# Tuning a nanobody against an isochorismatase-like domain-containing protein

The target is an isochorismatase-like domain-containing protein: MHQSYIPTEALDRVAWMRGGHHKIIVNPARTAHIVVDLQVGFMGEGALLEIPIARGIVENVNRVSRALRSAEGTIAYVQYKFDPDEPHHWGSHYDRMTPDAVERIRAAFTVDAEQHALWPGLDIQPEDLIVPKTRWSAFIPGTCDLGSLLKARGIDTLVVTGTTTNCCCESTMRDAMQMGYHVLFVQDGNATRGDAVHNASLANMLLFGDVVTADEAISRIEAGQHSEAA

The starting nanobody, numbered sequentially rather than by an antibody scheme: EVQLVESGGGLVQPGGSLRLSCTTSTSDIRKYRFGWYRQAPGKQRELVASIYGEFLTVYADSMKGRFTISRDNARNTVFLEMNNLTTEDTAVYYCNALRQGEDGRLSNYWGQGTQVTVSS

Backbone model:
């Protein structure tokens, strides 16, 4: 796991706007755990886009999923796939890649490829959602069904874990907040290359929602469960 | 349609060992993630170990070093070797086979389970 750190300056900046006391309240029945791109291609030893430290977050991801599932919340595994049409529609990304790099990504992340598979260590249950996406954010129109699936379930709150902290996870959270979701970003449930990059993303995420540990996310889920029972 | 049949459960003393077997009806065993899950009384079902592809195995942290998952492709069978058992390992153990189809839909198959009881 990363050694997480949020600078006091970043905390102080949001405090004046919020008065220091505006924590997101979790209603588990309206909450989804969004697990971003925990796939063999990012997690496996020797995999194309391996992030070695990411193997260390899996237990925390599973703990958050189990807590939310127990409280009748929603679990959604977001899974990157290569789409042959995206190089035609996403030139800002693919024009900057060599043909060899594109072909290696295509071979690794086509459905049925070993590296495309969700990480085998994920505690996947029958009721969980598997949601393909073709871009970094899970909310880019025409590329992912996550938004419509969440709307159909009356979801208004997200808990975000996965890879990478600063790319797919951050992009997804930024879009989710601007779409009206309350978002918890789990600092010890996200991973990228290097603590400095991870911590820069944590500082950014303060503007978009709450940055919490897995223990704190679970605590808020459990508190919301007891409040619903009352 | 994939059918899974678990066997090898039973009563064992603390410190003992058991070997669970899961026989599958599929001949295309490489395309599935096979998982052993367990459910203790009053608890949620949890993943214990999984095997995918040629030789990728993953274990829950609490099982590290005590349990071994393996696969015999010729006999369409997945195994769980459980060593140094404690009363906390008492549960129903389920075999799971998971595969994502070309349409992105998840095929998710479960056995009926086998009881493991570790009695002090």

All structures and binding changes here come from computational prediction, not from measurement.

## Round 1: L56Q, L98D, G101E

The binder's Leu56, in CDR2, rests against target Val40, Trp119 and Pro120. In CDR3, Leu98 and Gly101 only graze target Ile124 and Val111, respectively. Following these mutations, the target is predicted to be bound far worse than by the starting design, which remains the parent sequence. No reliable pose emerges, so the loss cannot be traced to one mutation.

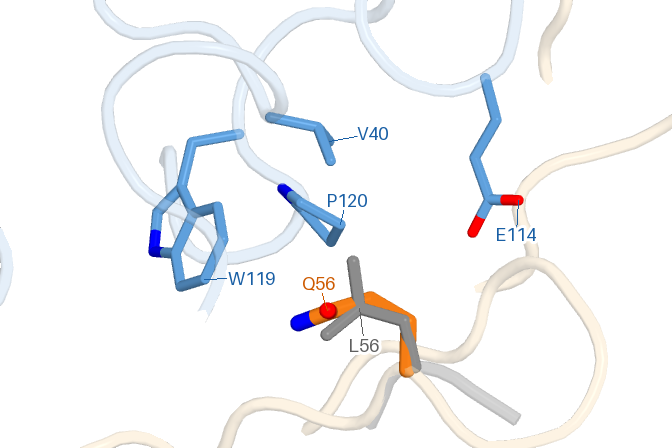
L56Q overlaid on the parent pose near target Val40, Glu114, Trp119 and Pro120, with the old side chain gray, the new one orange and target residues blue. Dashes in these pictures mark polar contacts in a single prediction; some don't hold up in repeat predictions, and the text doesn't count them.

## Round 2: L56D, N108S

Leu56 now becomes charged, while CDR3's Asn108, which brushes target Gln125 and Pro126, becomes serine. For this variant, predicted binding strength shrinks sharply, and the parent sequence stays. The pose is again uncertain. Both rounds put a polar group at position 56, suggesting that the target's Val40 and Trp119 patch needs a nonpolar partner.

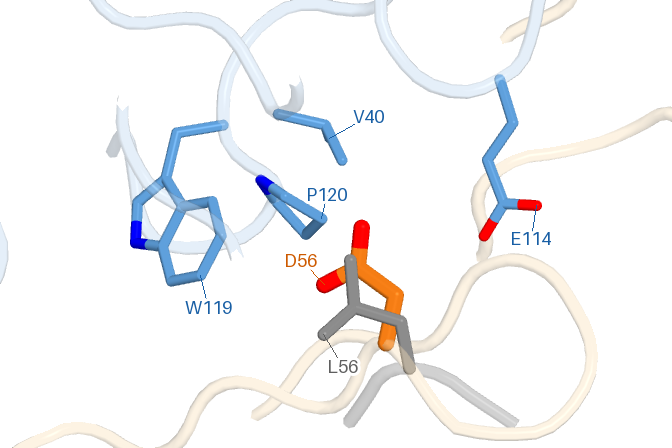
L56D overlaid on the parent pose near target Val40, Glu114, Trp119 and Pro120.

## Round 3: Y52L, E54S, L56I

In CDR2, Tyr52 lies against target Glu114, Ala117 and Pro120, Glu54 skims Glu114, and Leu56 covers its nonpolar patch. Carrying these mutations, the binder is predicted to bind better and becomes the parent sequence.

Leu52 keeps the Pro120 contact, Ile56 meets Val40 and Trp119, and Ser54 hydrogen-bonds to Glu114 through both backbone and side chain. Removing an acid beside a target acid may help, though no mutation is tested alone.

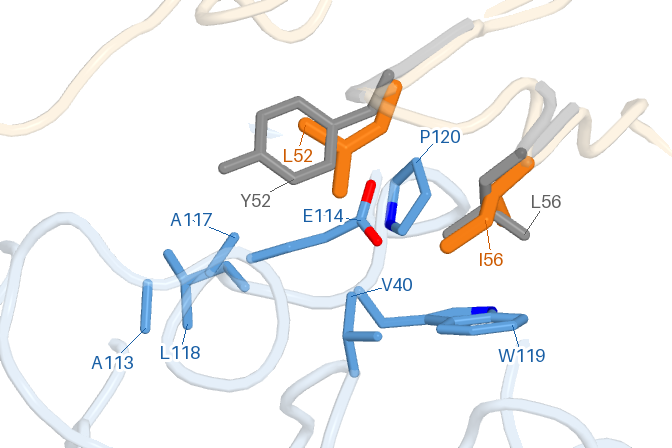
Y52L and L56I with target Val40, Glu114, Ala117, Trp119 and Pro120.

## Round 4: V58L, L98W

Val58 in CDR2 sits against target Trp119, Pro120 and Gly121, while Leu98 just reaches target Ile124. This form of the binder is expected to grip the target far less tightly and is dropped. It has no dependable pose. Both side chains grow, so crowding at either is plausible.

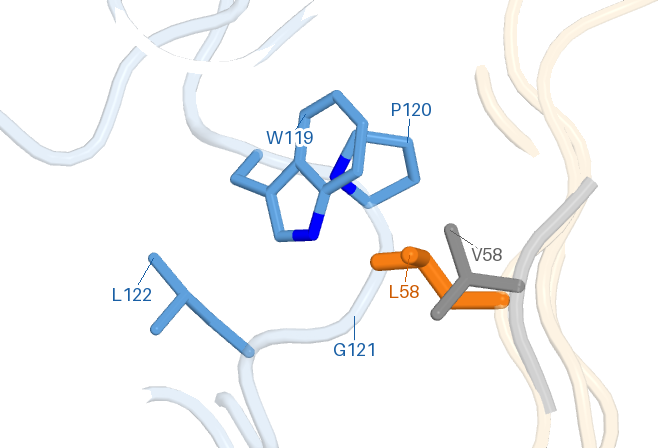
V58L overlaid on the parent pose near target Trp119, Pro120, Gly121 and Leu122.

## Round 5: V58L, N108Y

The same Val58 mutation is paired with replacement of Asn108, at the edge of target Gln125 and Pro126. Following this pair, the target is predicted to be bound far worse, and the parent sequence stands. The pose is unresolved, but the shared V58L suggests there is little room at position 58.

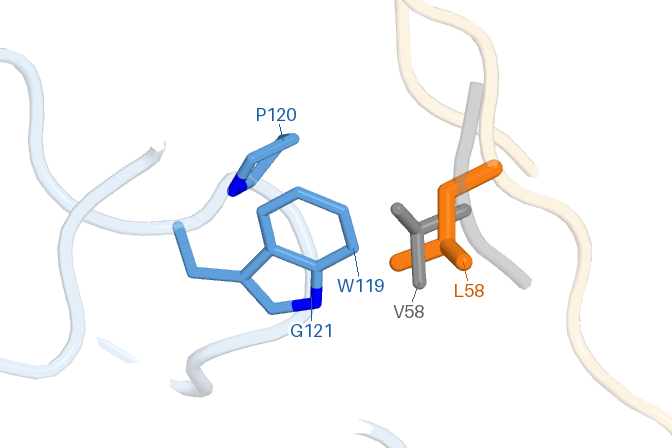
V58L with target Trp119, Pro120 and Gly121.

## Round 6: N108F

Asn108, in marginal contact with target Gln125 and Pro126, now changes alone. For the N108F variant, computed binding strength grows, and the mutation is carried forward. Phe108 lies across target Ile124, Gln125 and Pro126. The ring probably buries enough surface to outweigh the loss of binder Ser54's hydrogen bonds to target Glu114.

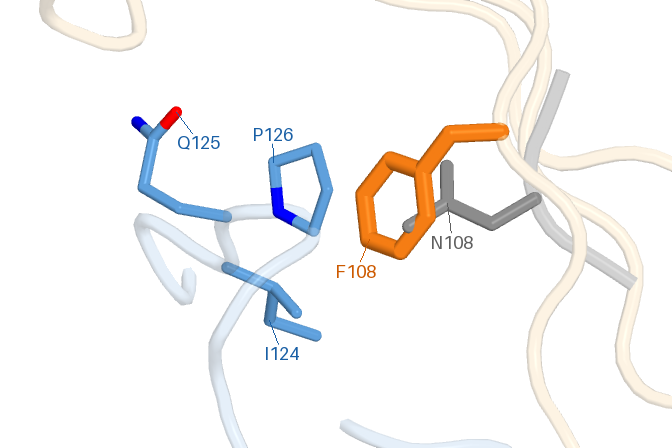
N108F with target Ile124, Gln125 and Pro126.

## Round 7: S50A, L52G, Q100R

In CDR2, Ser50 and Leu52 both touch target Pro120, and Ser50 hydrogen-bonds to its backbone. Gln100 in CDR3 hydrogen-bonds to target Gln79. Carrying these mutations, the binder is modelled to bind far worse and is set aside. No trustworthy pose shows why, though disturbing several established contacts at once is a likely cause.

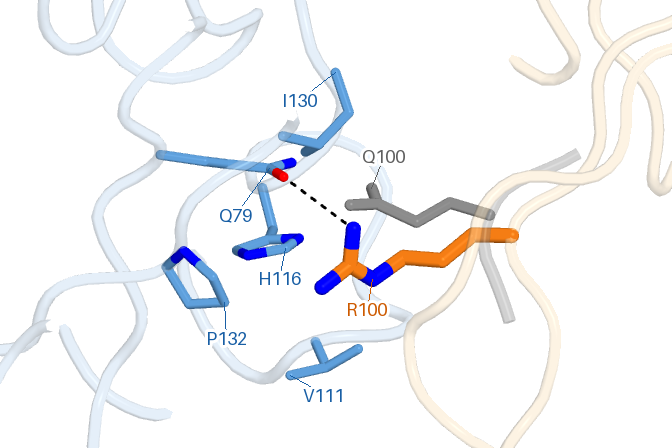
Q100R with target Gln79, Val111, His116, Ile130 and Pro132.

## Round 8: L98F

In the parent sequence, Leu98 has no consistent contact with the target. The L98F form is predicted to grip less tightly, so leucine stays. Phe98 reaches target Ile124 and Ile130, and binder Ser54 regains its hydrogen bonds to Glu114. These added contacts do not explain the decline.

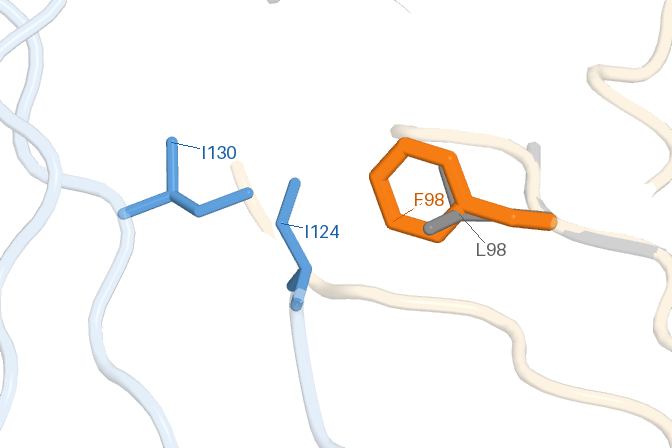
L98F with target Ile124 and Ile130.

## Round 9: I56V

Ile56 currently touches target Val40, Trp119 and Pro120. Following I56V, the target is expected to be bound worse than by the parent sequence, which is retained. Val56 keeps Trp119 and Pro120 but loses Val40. Being nonpolar is apparently not enough, as the side chain also needs the length to span this patch.

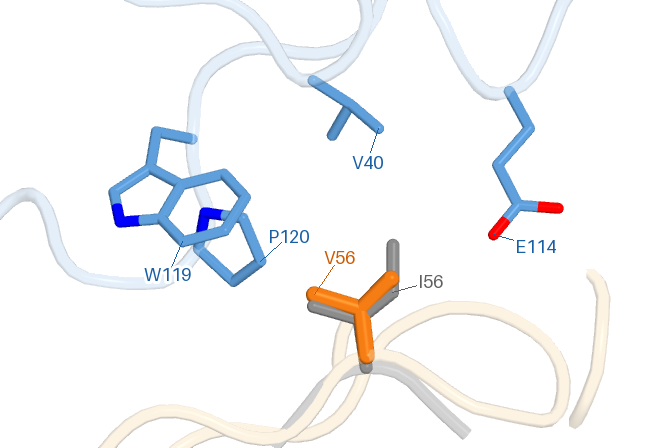
I56V with target Val40, Glu114, Trp119 and Pro120.

## Round 10: V58A

Val58, resting on target Trp119, Pro120 and Gly121, is shortened to alanine. For this variant, predicted binding strength grows, and it becomes the parent sequence. Ala58 touches only Pro120, while binder Ser54 recovers a backbone hydrogen bond to target Glu114. A small residue may let CDR2 settle more comfortably, consistent with both V58L results.

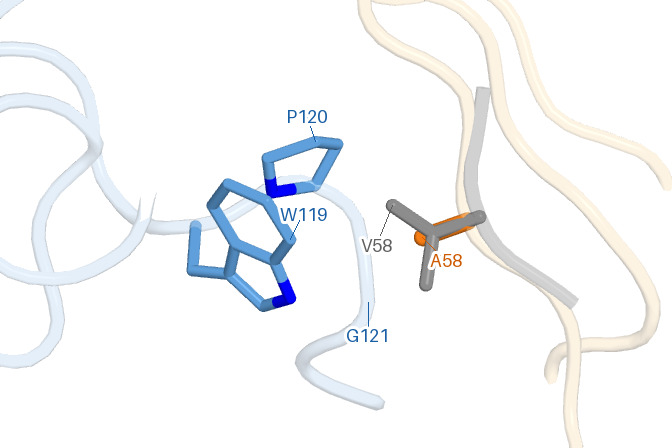
V58A with target Trp119, Pro120 and Gly121.

## Round 11: S54R, F108L

Ser54 bonds through its backbone to target Glu114, and Phe108 covers target Ile124, Gln125 and Pro126. Carrying both mutations, the binder is predicted to bind worse, and neither is kept.

Arg54 finds no lasting partner, and Leu108 retains only Pro126. Binder Leu98 gains contact with Ile124, but framework Leu47 loses a backbone hydrogen bond to target Asp123. The contacts lost at either mutated site could account for the result.

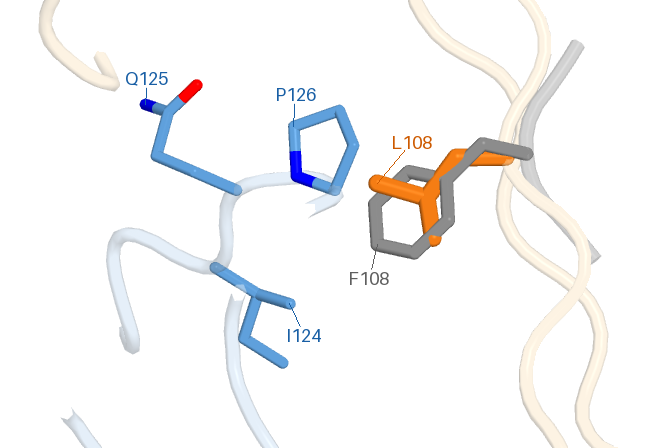
F108L with target Ile124, Gln125 and Pro126.

## Round 12: S50Y, G53N, E102N

Ser50 hydrogen-bonds to the backbone of target Pro120, CDR2's Gly53 grazes target Glu114, and CDR3's Glu102 sits near the like-charged target Asp112. This form is computed to grip far less tightly and is discarded. Its pose is uncertain. Bulk at position 50 or 53 may outweigh any relief of charge repulsion.

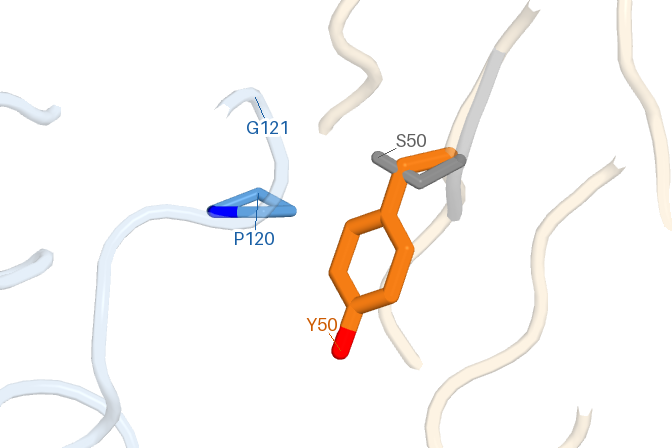
S50Y overlaid on the parent pose near target Pro120 and Gly121.

## Round 13: G104Y, F108Y

Gly104 in CDR3 scarcely reaches target Ile130, while Phe108 spans target Ile124 to Pro126. Following these mutations, the target is predicted to be bound better, and both enter the parent sequence.

Tyr104 nestles among target Gln79, Lys81, Val111, His116, Ile130 and Pro132, hydrogen-bonding to His116. Tyr108 keeps the ring contacts and adds a hydrogen bond to the Gln125 backbone. In the framework, Tyr37 moves its hydrogen bond from target Ile124 to Asp123, Gln44 gains one to Ser70, and Arg45 loses its backbone bond to Gln125. Both new tyrosines combine burial with polar bonding, so either may contribute.

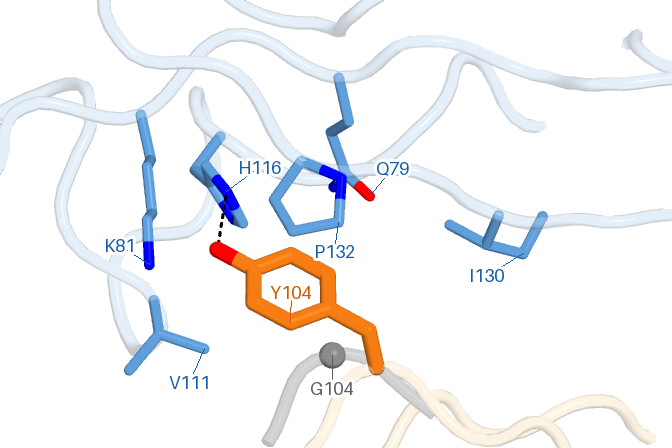
G104Y with target Gln79, Lys81, Val111, His116, Ile130 and Pro132.

## Round 14: G53R

Gly53 makes only glancing contact with target Glu114. For the G53R variant, modelled binding strength falls steeply, so glycine stays. Arg53 hydrogen-bonds to the backbone of target Asp112. However, CDR1's Arg33 loses its hold on target Pro120 and Leu122 and bonds to the Leu118 backbone instead. That disruption probably costs more than the new contacts supply.

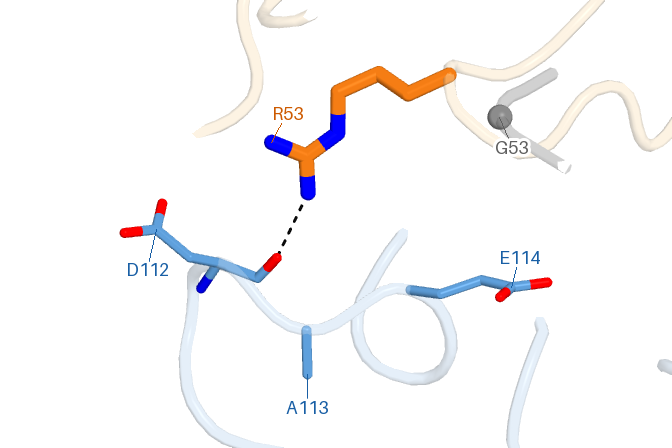
G53R with target Asp112, Ala113 and Glu114.

## Round 15: Q100L

Gln100 hydrogen-bonds to target Gln79. Carrying Q100L, the binder is predicted to bind much like the parent sequence, which is kept. Leu100 touches target Ile130, while binder Tyr104 and Leu106 lose contact with it. The mutation seems to trade contacts without net gain.

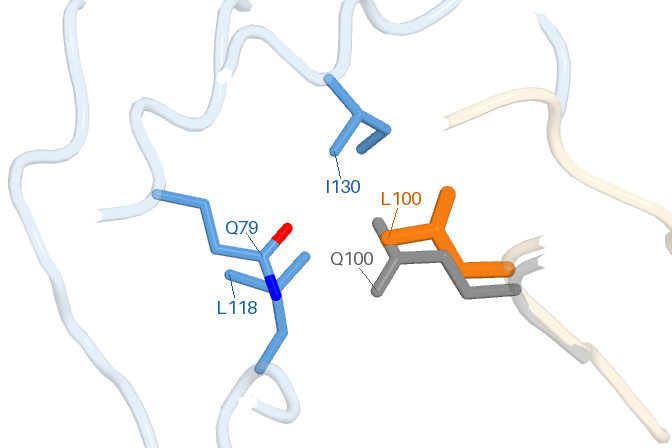
Q100L with target Gln79, Leu118 and Ile130.

## What this target wants from a binder

The best design comes from round 13. It carries Y52L, E54S, L56I, V58A, G104Y and N108Y, and is predicted to bind far better than the starting design, with a confidently modelled interface.

Its sequence is: EVQLVESGGGLVQPGGSLRLSCTTSTSDIRKYRFGWYRQAPGKQRELVASILGSFITAYADSMKGRFTISRDNARNTVFLEMNNLTTEDTAVYYCNALRQGEDYRLSYYWGQGTQVTVSS

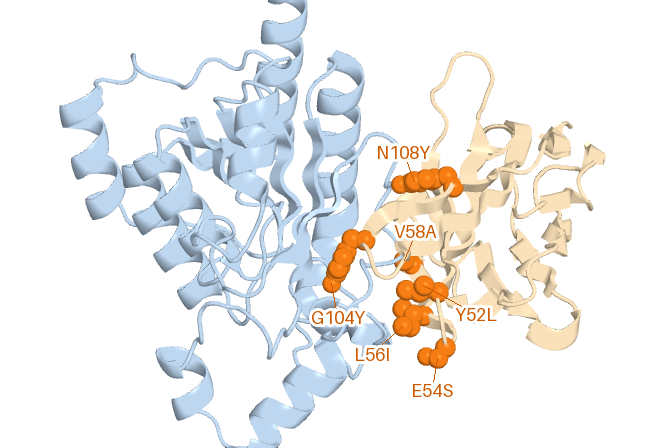
The whole final complex, with the target pale blue, the binder pale orange and side chains that differ from the start as orange spheres.

The predictions favor a close fit around target Trp119 and Pro120. Binder Arg33 and Ser50 hydrogen-bond to the target backbone there, and Leu52 rests on Pro120. Position 56 suits a nonpolar side chain long enough to reach target Val40, position 58 a small one such as alanine, and position 54 apparently a small polar partner for target Glu114.

In CDR3, the predictions favor aromatic rings, with tyrosine at 104 beside target His116 and at 108 across target Ile124 to Pro126. Position 100 accepts glutamine or leucine.

Single mutations argue against valine at 56, arginine at 53 and phenylalanine at 98. With less certainty, combined mutations argue against polar residues at 56, leucine at 58 and replacing Ser50.